The target was a DUF3892 domain-containing protein from Sphingobacteriaceae, possibly a single domain of it. The site consisted mostly of loops, with a few strand and helix residues, and the binder was an antibody Fv.

Target sequence: MASYQVFCITKPNANSSHEHITHIGYYDAKTKVIIPVQAAIRRIDANPSEFYVQVGGEKAYVTVVRTKDHAPYIKTIPDGTKRDNLLSLERC

Starting Fv: VH: QVQLVQSGAEVKKPGSSVKVSCKASGYTLTDFTIHWVRQAPGQGLEWIGYIRPEVGVTEYNQKFKDKATITADESTNTAYMELSSLRSEDTAVYYCARGTPFFDYWGQGTLVTVSS VL: DIQMTQSPSTLSASVGDRVTITCSASSSVDKVHWYQQKPGKAPKLLIYTTNKLQSGVPARFSGSGSGTEFTLTISSLQPDDFATYYCHQKSNSTSTFGQGTKVEVK

A model of the two together, with the target as the first chain:
């Protein structure tokens, strides 16, 4: 089962938090694909290993965060370093 | 332990080509981008380009798009950069670096000297 | 392409000094990374994502900035800190470096 590496994100400002990510980018073979976060959320719900970010020796899978007071958004699972690798990605 | 080990120094004539290798150990090459950066004698760092080995996608600094060709061999865990049509201005130390999303590990550098 | 301009190009300082290096981008960038390089050695990552300290880097190093202006600060210069420093940005698949700042003994 193939997983896609996210290489870029879009958000309104450099300091925007996870809940303001609007798009992610990945490659499907040699094709650059940019999708809305809502489409990414649907795919993660269908397959929890669909998207990942790679920092250090292990993949950090992209997960969906749901709270009562905010629309769903995406985040990486912490790898023990406390760095958030998703927000470190370049802008699409 | 992550390590990038590059091939040894090269002395080349103008008009020839050179292929520099960058062997990764301590991780799987396809997990990260590999960037190439050059440093001419006494000069700063200049980004050449990268490969995403998992998918084979490359991107190049426009200055180098007709000079450099970046490849990867998953079976040997090694990335390569070939420089063509060498000129004396191509004399530099060439580094490979692992980047996702920043350059956290660097090779030791390969000096390429182009002299007539 | 986004050009990164460092200032100063050369900085003479003494142990214990507070050192500030500036990196200016030709257009807005989201984040800047900083590297230290000593003669004959490969660069070493110091600061990533503008203000995050790489593992094993002393706490006297810090980074800040946004938009087009970014800084690297060494709060109290130590003998090990005499080196050349580079800023770096990556956006839309391309990378550029500043021209470097050499920090040397006064």
């Amino acid at each position: 089962m193939a997983s896609y590496q996210v290489f870029c994100i879009t958000k309104p400002n450099a300091n925007s938090s996870h809940e303001h990510i609007t798009h992610i980018g990945y490659y499907d073979a040699k094709t650059k694909v940019i999708i809305p976060v809502q489409a990414a959320i649907r795919r993660i719900d269908a397959n929890p290993s669909e998207f990942y970010v790679q920092v250090g020796g292990e993949k950090a899978y992209v997960t969906v965060v749901r709270t009562k007071d905010h629309a769903p958004y995406i985040k990486t699972i912490p790898d023990g370093t406390k760095r958030d690798n998703l927000l470190s990605l370049e802008r699409c | 332990q992550v390590q990038l080990v590059q091939s040894g120094a090269e002395v080349k004539k103008p008009g020839s080509s050179v292929k520099v290798s960058c062997k990764a150990s301590g991780y799987t090459l396809t997990d990260f981008t590999i960037h190439w950066v050059r440093q001419a004698p006494g000069q700063g760092l200049e980004w050449i380009g990268y490969i995403r080995p998992e998918v084979g996608v490359t991107e190049y600094n426009q200055k180098f798009k007709d000079k450099a060709t970046i490849t990867a061999d998953e079976s040997t865990n090694t990335a390569y950069m070939e420089l063509s049509s060498l000129r004396s201005e191509d004399t530099a130390v060439y580094y490979c670096a692992r980047g996702t999303p920043f350059f956290d590990y660097w090779g030791q550098g390969t000096l390429v000297t182009v002299s007539s | 392409d986004i050009q990164m301009t460092q200032s100063p190009s050369t900085l003479s300082a003494s142990v214990g000094d507070r050192v500030t290096i500036t990196c200016s981008a030709s257009s807005s960038v989201d984040k800047v990374h900083w590297y230290q390089q000593k003669p004959g050695k490969a660069p070493k990552l110091l600061i990533y994502t503008t203000n995050k300290l790489q593992s094993g880097v002393p706490a006297r190093f810090s980074g800040s900035g946004s938009g087009t202006e970014f800084t690297l600060t060494i709060s109290s210069l130590q003998p090990d800190d005499f080196a050349t420093y580079y800023c770096h940005q990556k956006s839309n698949s391309t990378s550029t470096f500043g021209q470097g700042t050499k920090v040397e003994v006064k």

The prefixes H: and L: mark the binder's heavy and light chains, each numbered sequentially; unprefixed residues belong to the target. All structures and binding effects described here, however reasonable, were computed and never measured. Each step was compared with the parent sequence, the best design up to that point.

## Step 1: H:Val57Ile and L:Lys90Trp

H:Val57Ile with L:Lys90Trp was predicted to weaken binding greatly. In the parent sequence, H:Val57 of CDR-H2 rested against Tyr27 and Lys30, and L:Lys90 of CDR-L3 formed a salt bridge with Glu90. The variant could not be placed reliably on the target. Tryptophan cannot supply that charge pairing, a plausible cause, although the larger isoleucine may also have contributed.

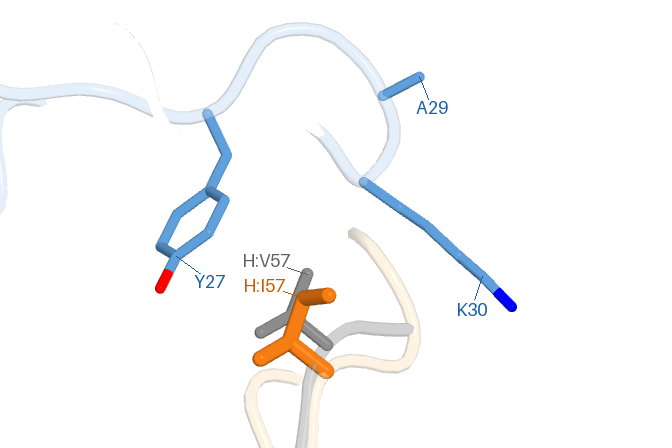
H:Val57Ile near Tyr27, Ala29 and Lys30, with the old side chain gray, the new one orange and target residues blue. Throughout, dashed lines are the polar contacts of just the one model drawn; the text follows the consensus of the predictions, so the two can differ.

## Step 2: H:Gly56Glu and L:Thr49Ile

Predicted binding was essentially unchanged by H:Gly56Glu and L:Thr49Ile. In CDR-H2, glutamate turned a marginal contact with Lys30 into a salt bridge. In CDR-L2, isoleucine replaced a hydrogen bond to Ser88 with packing, while H:Thr100 gained a backbone hydrogen bond to target Gly56. These exchanges brought no net benefit, and neither edit was kept.

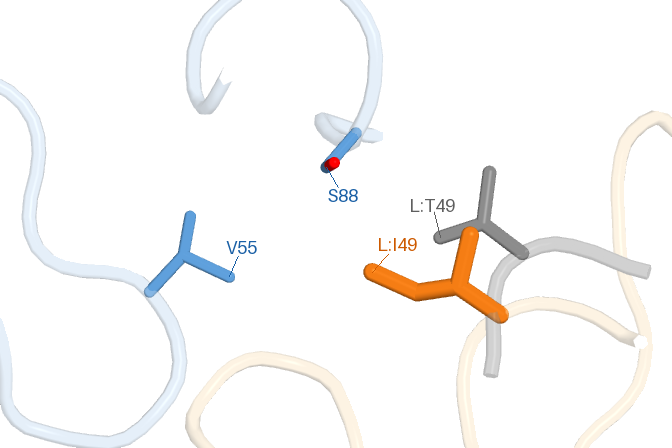
L:Thr49Ile beside Val55 and Ser88.

## Step 3: H:Asp31Tyr and H:Arg98Ser

Together, H:Asp31Tyr and H:Arg98Ser had no appreciable predicted effect. H:Asp31 of CDR-H1 had only grazed Gln5 and Gln54, whereas tyrosine lay against Tyr52 and Lys59 and hydrogen-bonded to Gln5 through its backbone. Serine gave up the arginine's faint contact with target Gly56, and H:Phe102 and H:Asp104 engaged Arg83. Despite the added contacts, the parent sequence stood.

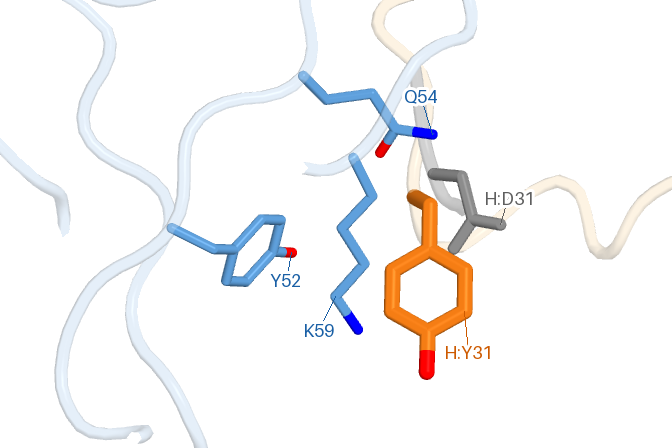
H:Asp31Tyr with Tyr52, Gln54 and Lys59.

## Step 4: H:Arg98Lys and L:Ser93Arg

The pair H:Arg98Lys and L:Ser93Arg was predicted to weaken binding. H:Arg98 had been peripheral, while the backbone of L:Ser93 in CDR-L3 had hydrogen-bonded to Glu90. No dependable model of the new complex emerged. Since H:Arg98 had already been replaced without evident cost, the bulky light-chain arginine was the likelier, though unproven, cause.

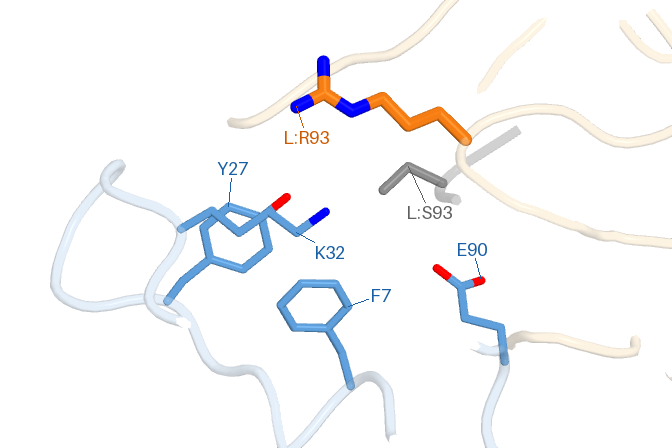
L:Ser93Arg with Phe7, Tyr27, Lys32 and Glu90.

## Step 5: H:Asp31Tyr and H:Arg52Met

A large predicted weakening followed H:Asp31Tyr combined with H:Arg52Met. H:Arg52 of CDR-H2 had lain against Phe7 and Tyr27 and hydrogen-bonded to Gln5; the variant's binding mode was uncertain. The tyrosine had been tolerated in step 3, which pointed to the methionine. It lacks arginine's flat, charged guanidinium group, which suits aromatic rings and donates hydrogen bonds.

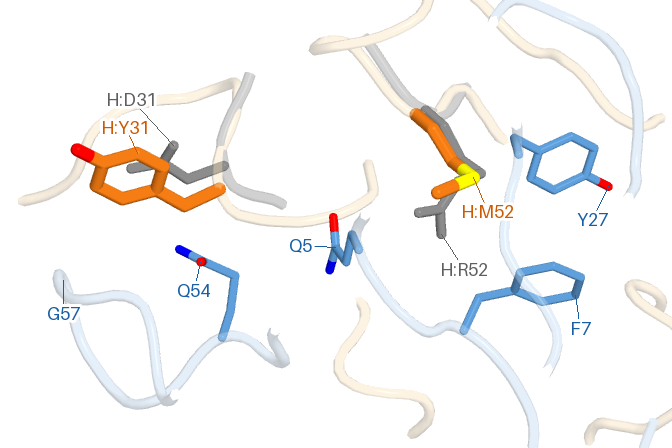
H:Arg52Met and H:Asp31Tyr with Gln5, Phe7, Tyr27, Gln54 and Gly57.

## Step 6: L:Tyr48Phe

L:Tyr48Phe left predicted binding about the same. This framework tyrosine had both touched and hydrogen-bonded to Arg83, and phenylalanine, lacking the hydroxyl, kept neither interaction. The Arg83 contact therefore appeared dispensable. The edit was not retained.

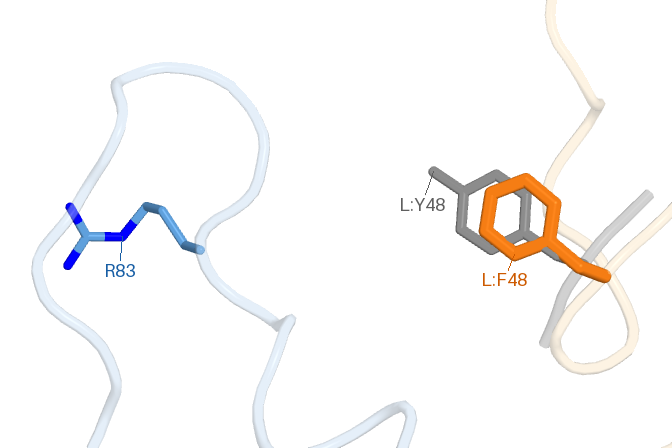
L:Tyr48Phe beside Arg83.

## Step 7: L:Ser93Gly

L:Ser93Gly was predicted to be roughly neutral. The backbone hydrogen bond to Glu90 disappeared, as did the packing of L:Asp30 against Arg91, while L:Thr49 settled against Ser88. The serine seemed to contribute little, but removing it offered no advantage, so it stayed.

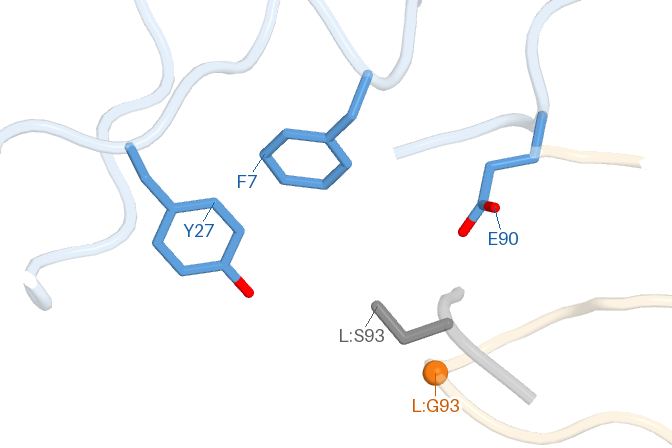
L:Ser93Gly with Phe7, Tyr27 and Glu90.

## Step 8: H:Thr100Asn

H:Thr100Asn was predicted to strengthen binding. The CDR-H3 threonine had merely brushed Gln54 and Val55, whereas asparagine hydrogen-bonded to Glu90. Its amide reaches farther than threonine's hydroxyl and can both donate and accept hydrogen bonds, which probably suited this polar patch. The variant became the parent sequence.

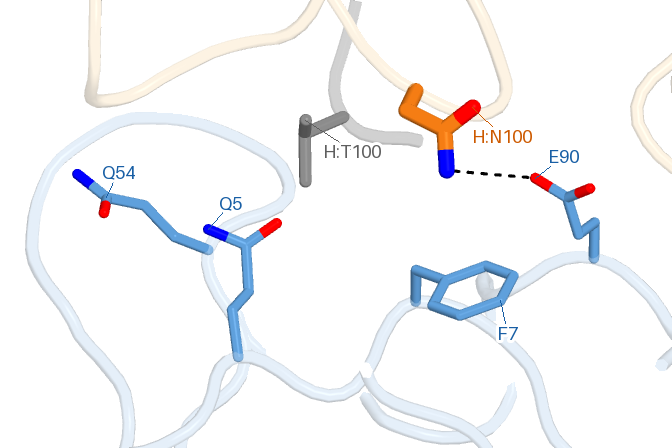
H:Thr100Asn among Gln5, Phe7, Gln54 and Glu90.

## Step 9: H:Pro101Val and L:Val29Ile

With H:Pro101Val and L:Val29Ile, binding was predicted to strengthen. In CDR-H3, proline had contacted Leu89 and Glu90; valine instead met Val55, Ser88 and Leu89. H:Asn100 traded Glu90 for hydrogen bonds to Gln5 and the Gln54 backbone, and H:Asp31 came against Gln54. Neither residue at L:29 in CDR-L1 held a steady target contact. Removing proline's constraint may have let CDR-H3 fit better, though an indirect light-chain effect remained possible. Both edits were carried forward.

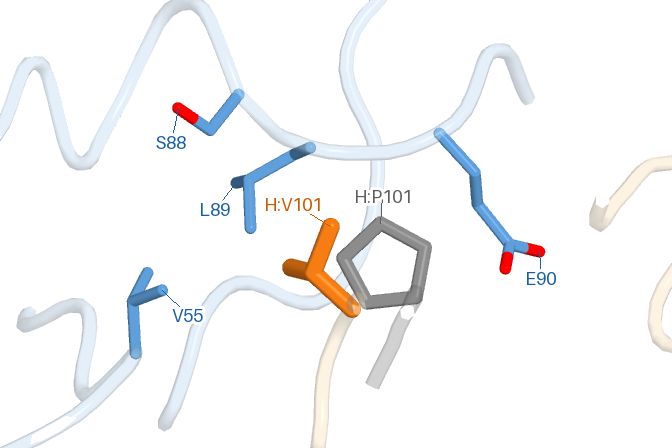
H:Pro101Val with Val55, Ser88, Leu89 and Glu90.

## Step 10: H:Phe32Thr and H:Val55Ile

H:Phe32Thr plus H:Val55Ile was predicted to weaken binding sharply. H:Phe32 of CDR-H1 had covered Gln54, Val55 and Gly56 of a target loop, and the small threonine lost all these contacts. In CDR-H2, isoleucine touched Tyr27 and Ala29 just as valine had. Loss of the ring was the more visible defect, but the edits were not separated here.

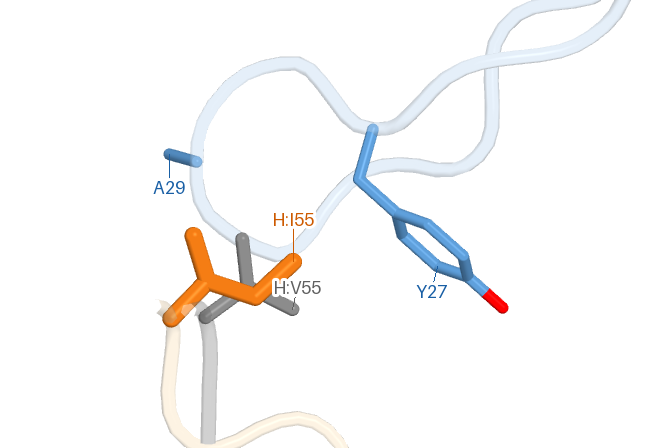
H:Val55Ile against Tyr27 and Ala29.

## Step 11: H:Phe32Trp and L:Ile29Arg

Binding was predicted to weaken with H:Phe32Trp and L:Ile29Arg. Tryptophan kept the loop contacts and extended them to Gly57, while L:29 still had no stable target partner. However, packing was lost between H:Asp31 and Gln54, H:Val101 and Ser88, and L:Lys90 and Glu90. The larger ring may have shifted the interface, or arginine may have unsettled CDR-L1.

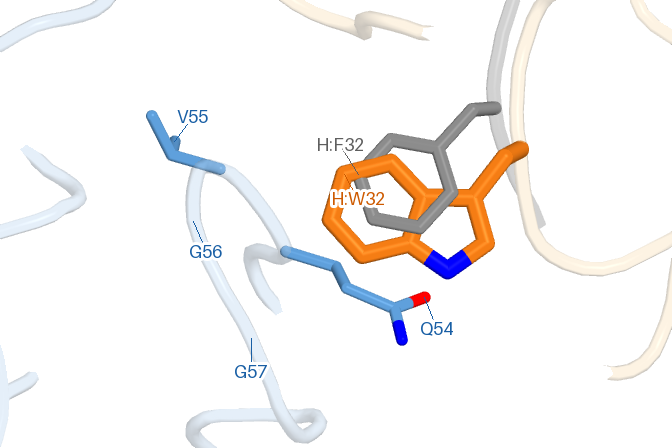
H:Phe32Trp along Gln54, Val55, Gly56 and Gly57.

## Step 12: H:Phe32Asn and L:Asp30Glu

H:Phe32Asn and L:Asp30Glu together weakened predicted binding. Asparagine exchanged the ring's broad packing for a hydrogen bond to the target Val55 backbone. In CDR-L1, glutamate preserved the aspartate's contact with Ala14 and salt bridge with Arg91, while L:Tyr48 stopped packing against Arg83. The hydrogen bond probably failed to compensate for the missing aromatic surface.

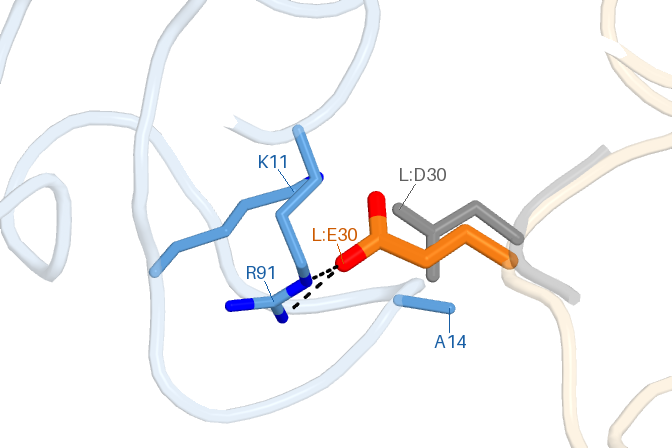
L:Asp30Glu with Lys11, Ala14 and Arg91.

## Step 13: H:Phe32His and L:Asp30Val

The combination of H:Phe32His and L:Asp30Val was predicted to weaken binding severely. Histidine still lay against Gln54 and hydrogen-bonded to the target Gly56 backbone, but no longer reached Val55. The new light-chain valine retained Ala14 and lost Arg91 entirely. Reduced loop coverage and the missing salt bridge may both have mattered.

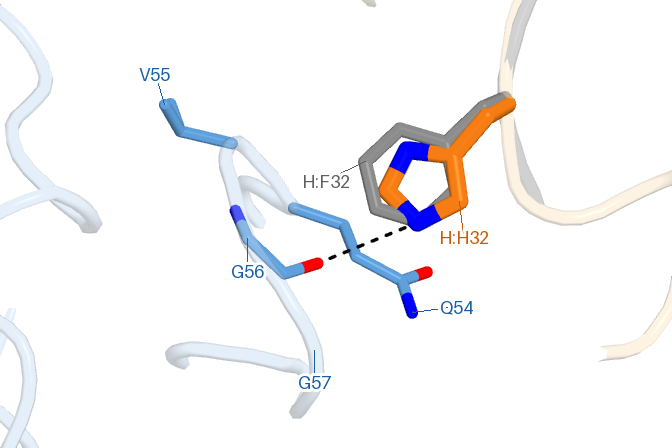
H:Phe32His along Gln54, Val55, Gly56 and Gly57.

## Step 14: L:Lys31Arg and L:Thr49Leu

L:Lys31Arg with L:Thr49Leu was predicted to strengthen binding. The CDR-L1 arginine kept lysine's hydrogen bonds to the Ser88 and Leu89 backbone, although it brought its positive charge near Lys11. Leucine packed against Ser88, which threonine had scarcely reached, and L:Lys90 lost its packing with Glu90. Isoleucine had also contacted Ser88 in step 2 without a net gain, so the benefit may have depended on leucine's shape, the arginine or the intervening edits. Both edits entered the parent sequence.

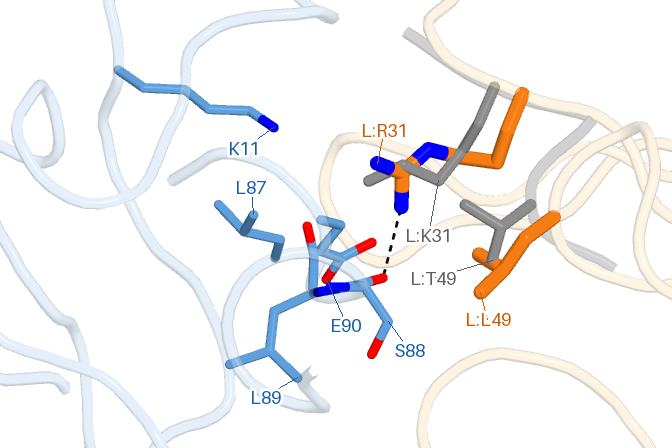
L:Lys31Arg and L:Thr49Leu with Lys11, Leu87, Ser88, Leu89 and Glu90.

## Step 15: H:Thr33Val

H:Thr33Val made little difference to predicted binding. Neither of these similarly shaped side chains maintained a target contact from this CDR-H1 position, and threonine was kept.

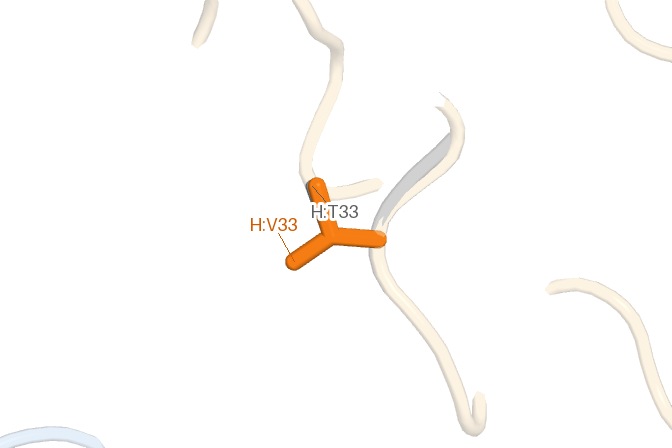
H:Thr33Val, with no target residue near enough to be drawn.

## Step 16: H:Val55Ile

On its own, H:Val55Ile was predicted to weaken binding. Both side chains met Tyr27 and Ala29, so the contacts did not explain the result; the extra carbon may have fitted poorly. This edit had thus probably contributed to the loss in step 10.

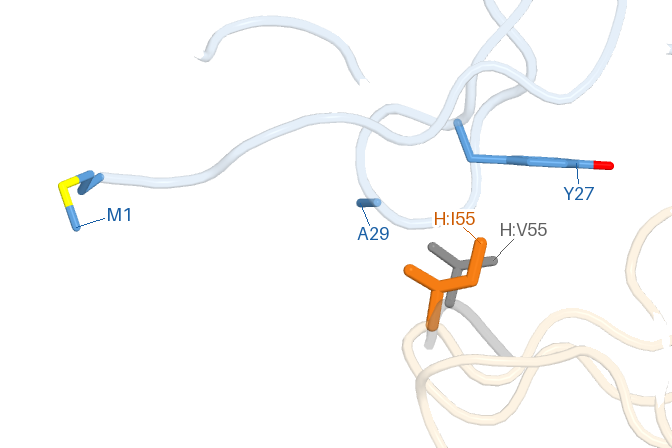
H:Val55Ile with Met1, Tyr27 and Ala29.

## The resulting design

The best design came from step 14 and carried H:Thr100Asn, H:Pro101Val, L:Val29Ile, L:Lys31Arg and L:Thr49Leu. It was predicted to bind far more strongly than the starting Fv, with a confidently modelled interface.

Final Fv: VH: QVQLVQSGAEVKKPGSSVKVSCKASGYTLTDFTIHWVRQAPGQGLEWIGYIRPEVGVTEYNQKFKDKATITADESTNTAYMELSSLRSEDTAVYYCARGNVFFDYWGQGTLVTVSS VL: DIQMTQSPSTLSASVGDRVTITCSASSSIDRVHWYQQKPGKAPKLLIYLTNKLQSGVPARFSGSGSGTEFTLTISSLQPDDFATYYCHQKSNSTSTFGQGTKVEVK

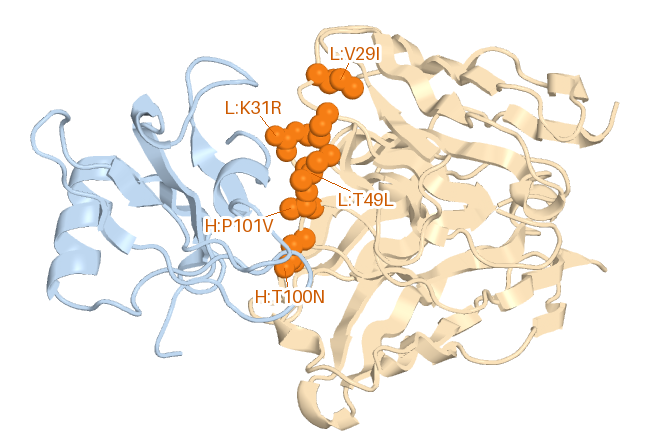
The final complex, with the target pale blue, the binder pale orange and side chains that differ from the start as orange spheres.

On the heavy chain, the predictions favored phenylalanine at H:32 over the target's Gln54–Gly56 loop, arginine at H:52 against Phe7 and Tyr27, and compact valines at H:55 and H:57 beside Tyr27. In CDR-H3, they favored an amide at H:100 for Gln5 and the Gln54 backbone, followed by the nonpolar H:Val101 and H:Phe102 against target Val55.

On the light chain, the favored arrangement placed an acid at L:30 opposite Arg91, lysine at L:90 opposite Glu90, arginine at L:31 bonding to the Ser88–Leu89 backbone, and leucine at L:49 against Ser88.

The predictions argued most directly against enlarging H:Val55. From paired edits, they also cautioned against replacing H:Phe32 or H:Arg52, removing either salt bridge, or placing arginine at L:29 or L:93. Extra contacts with Lys30, Tyr52 or Arg83 brought no net predicted gain.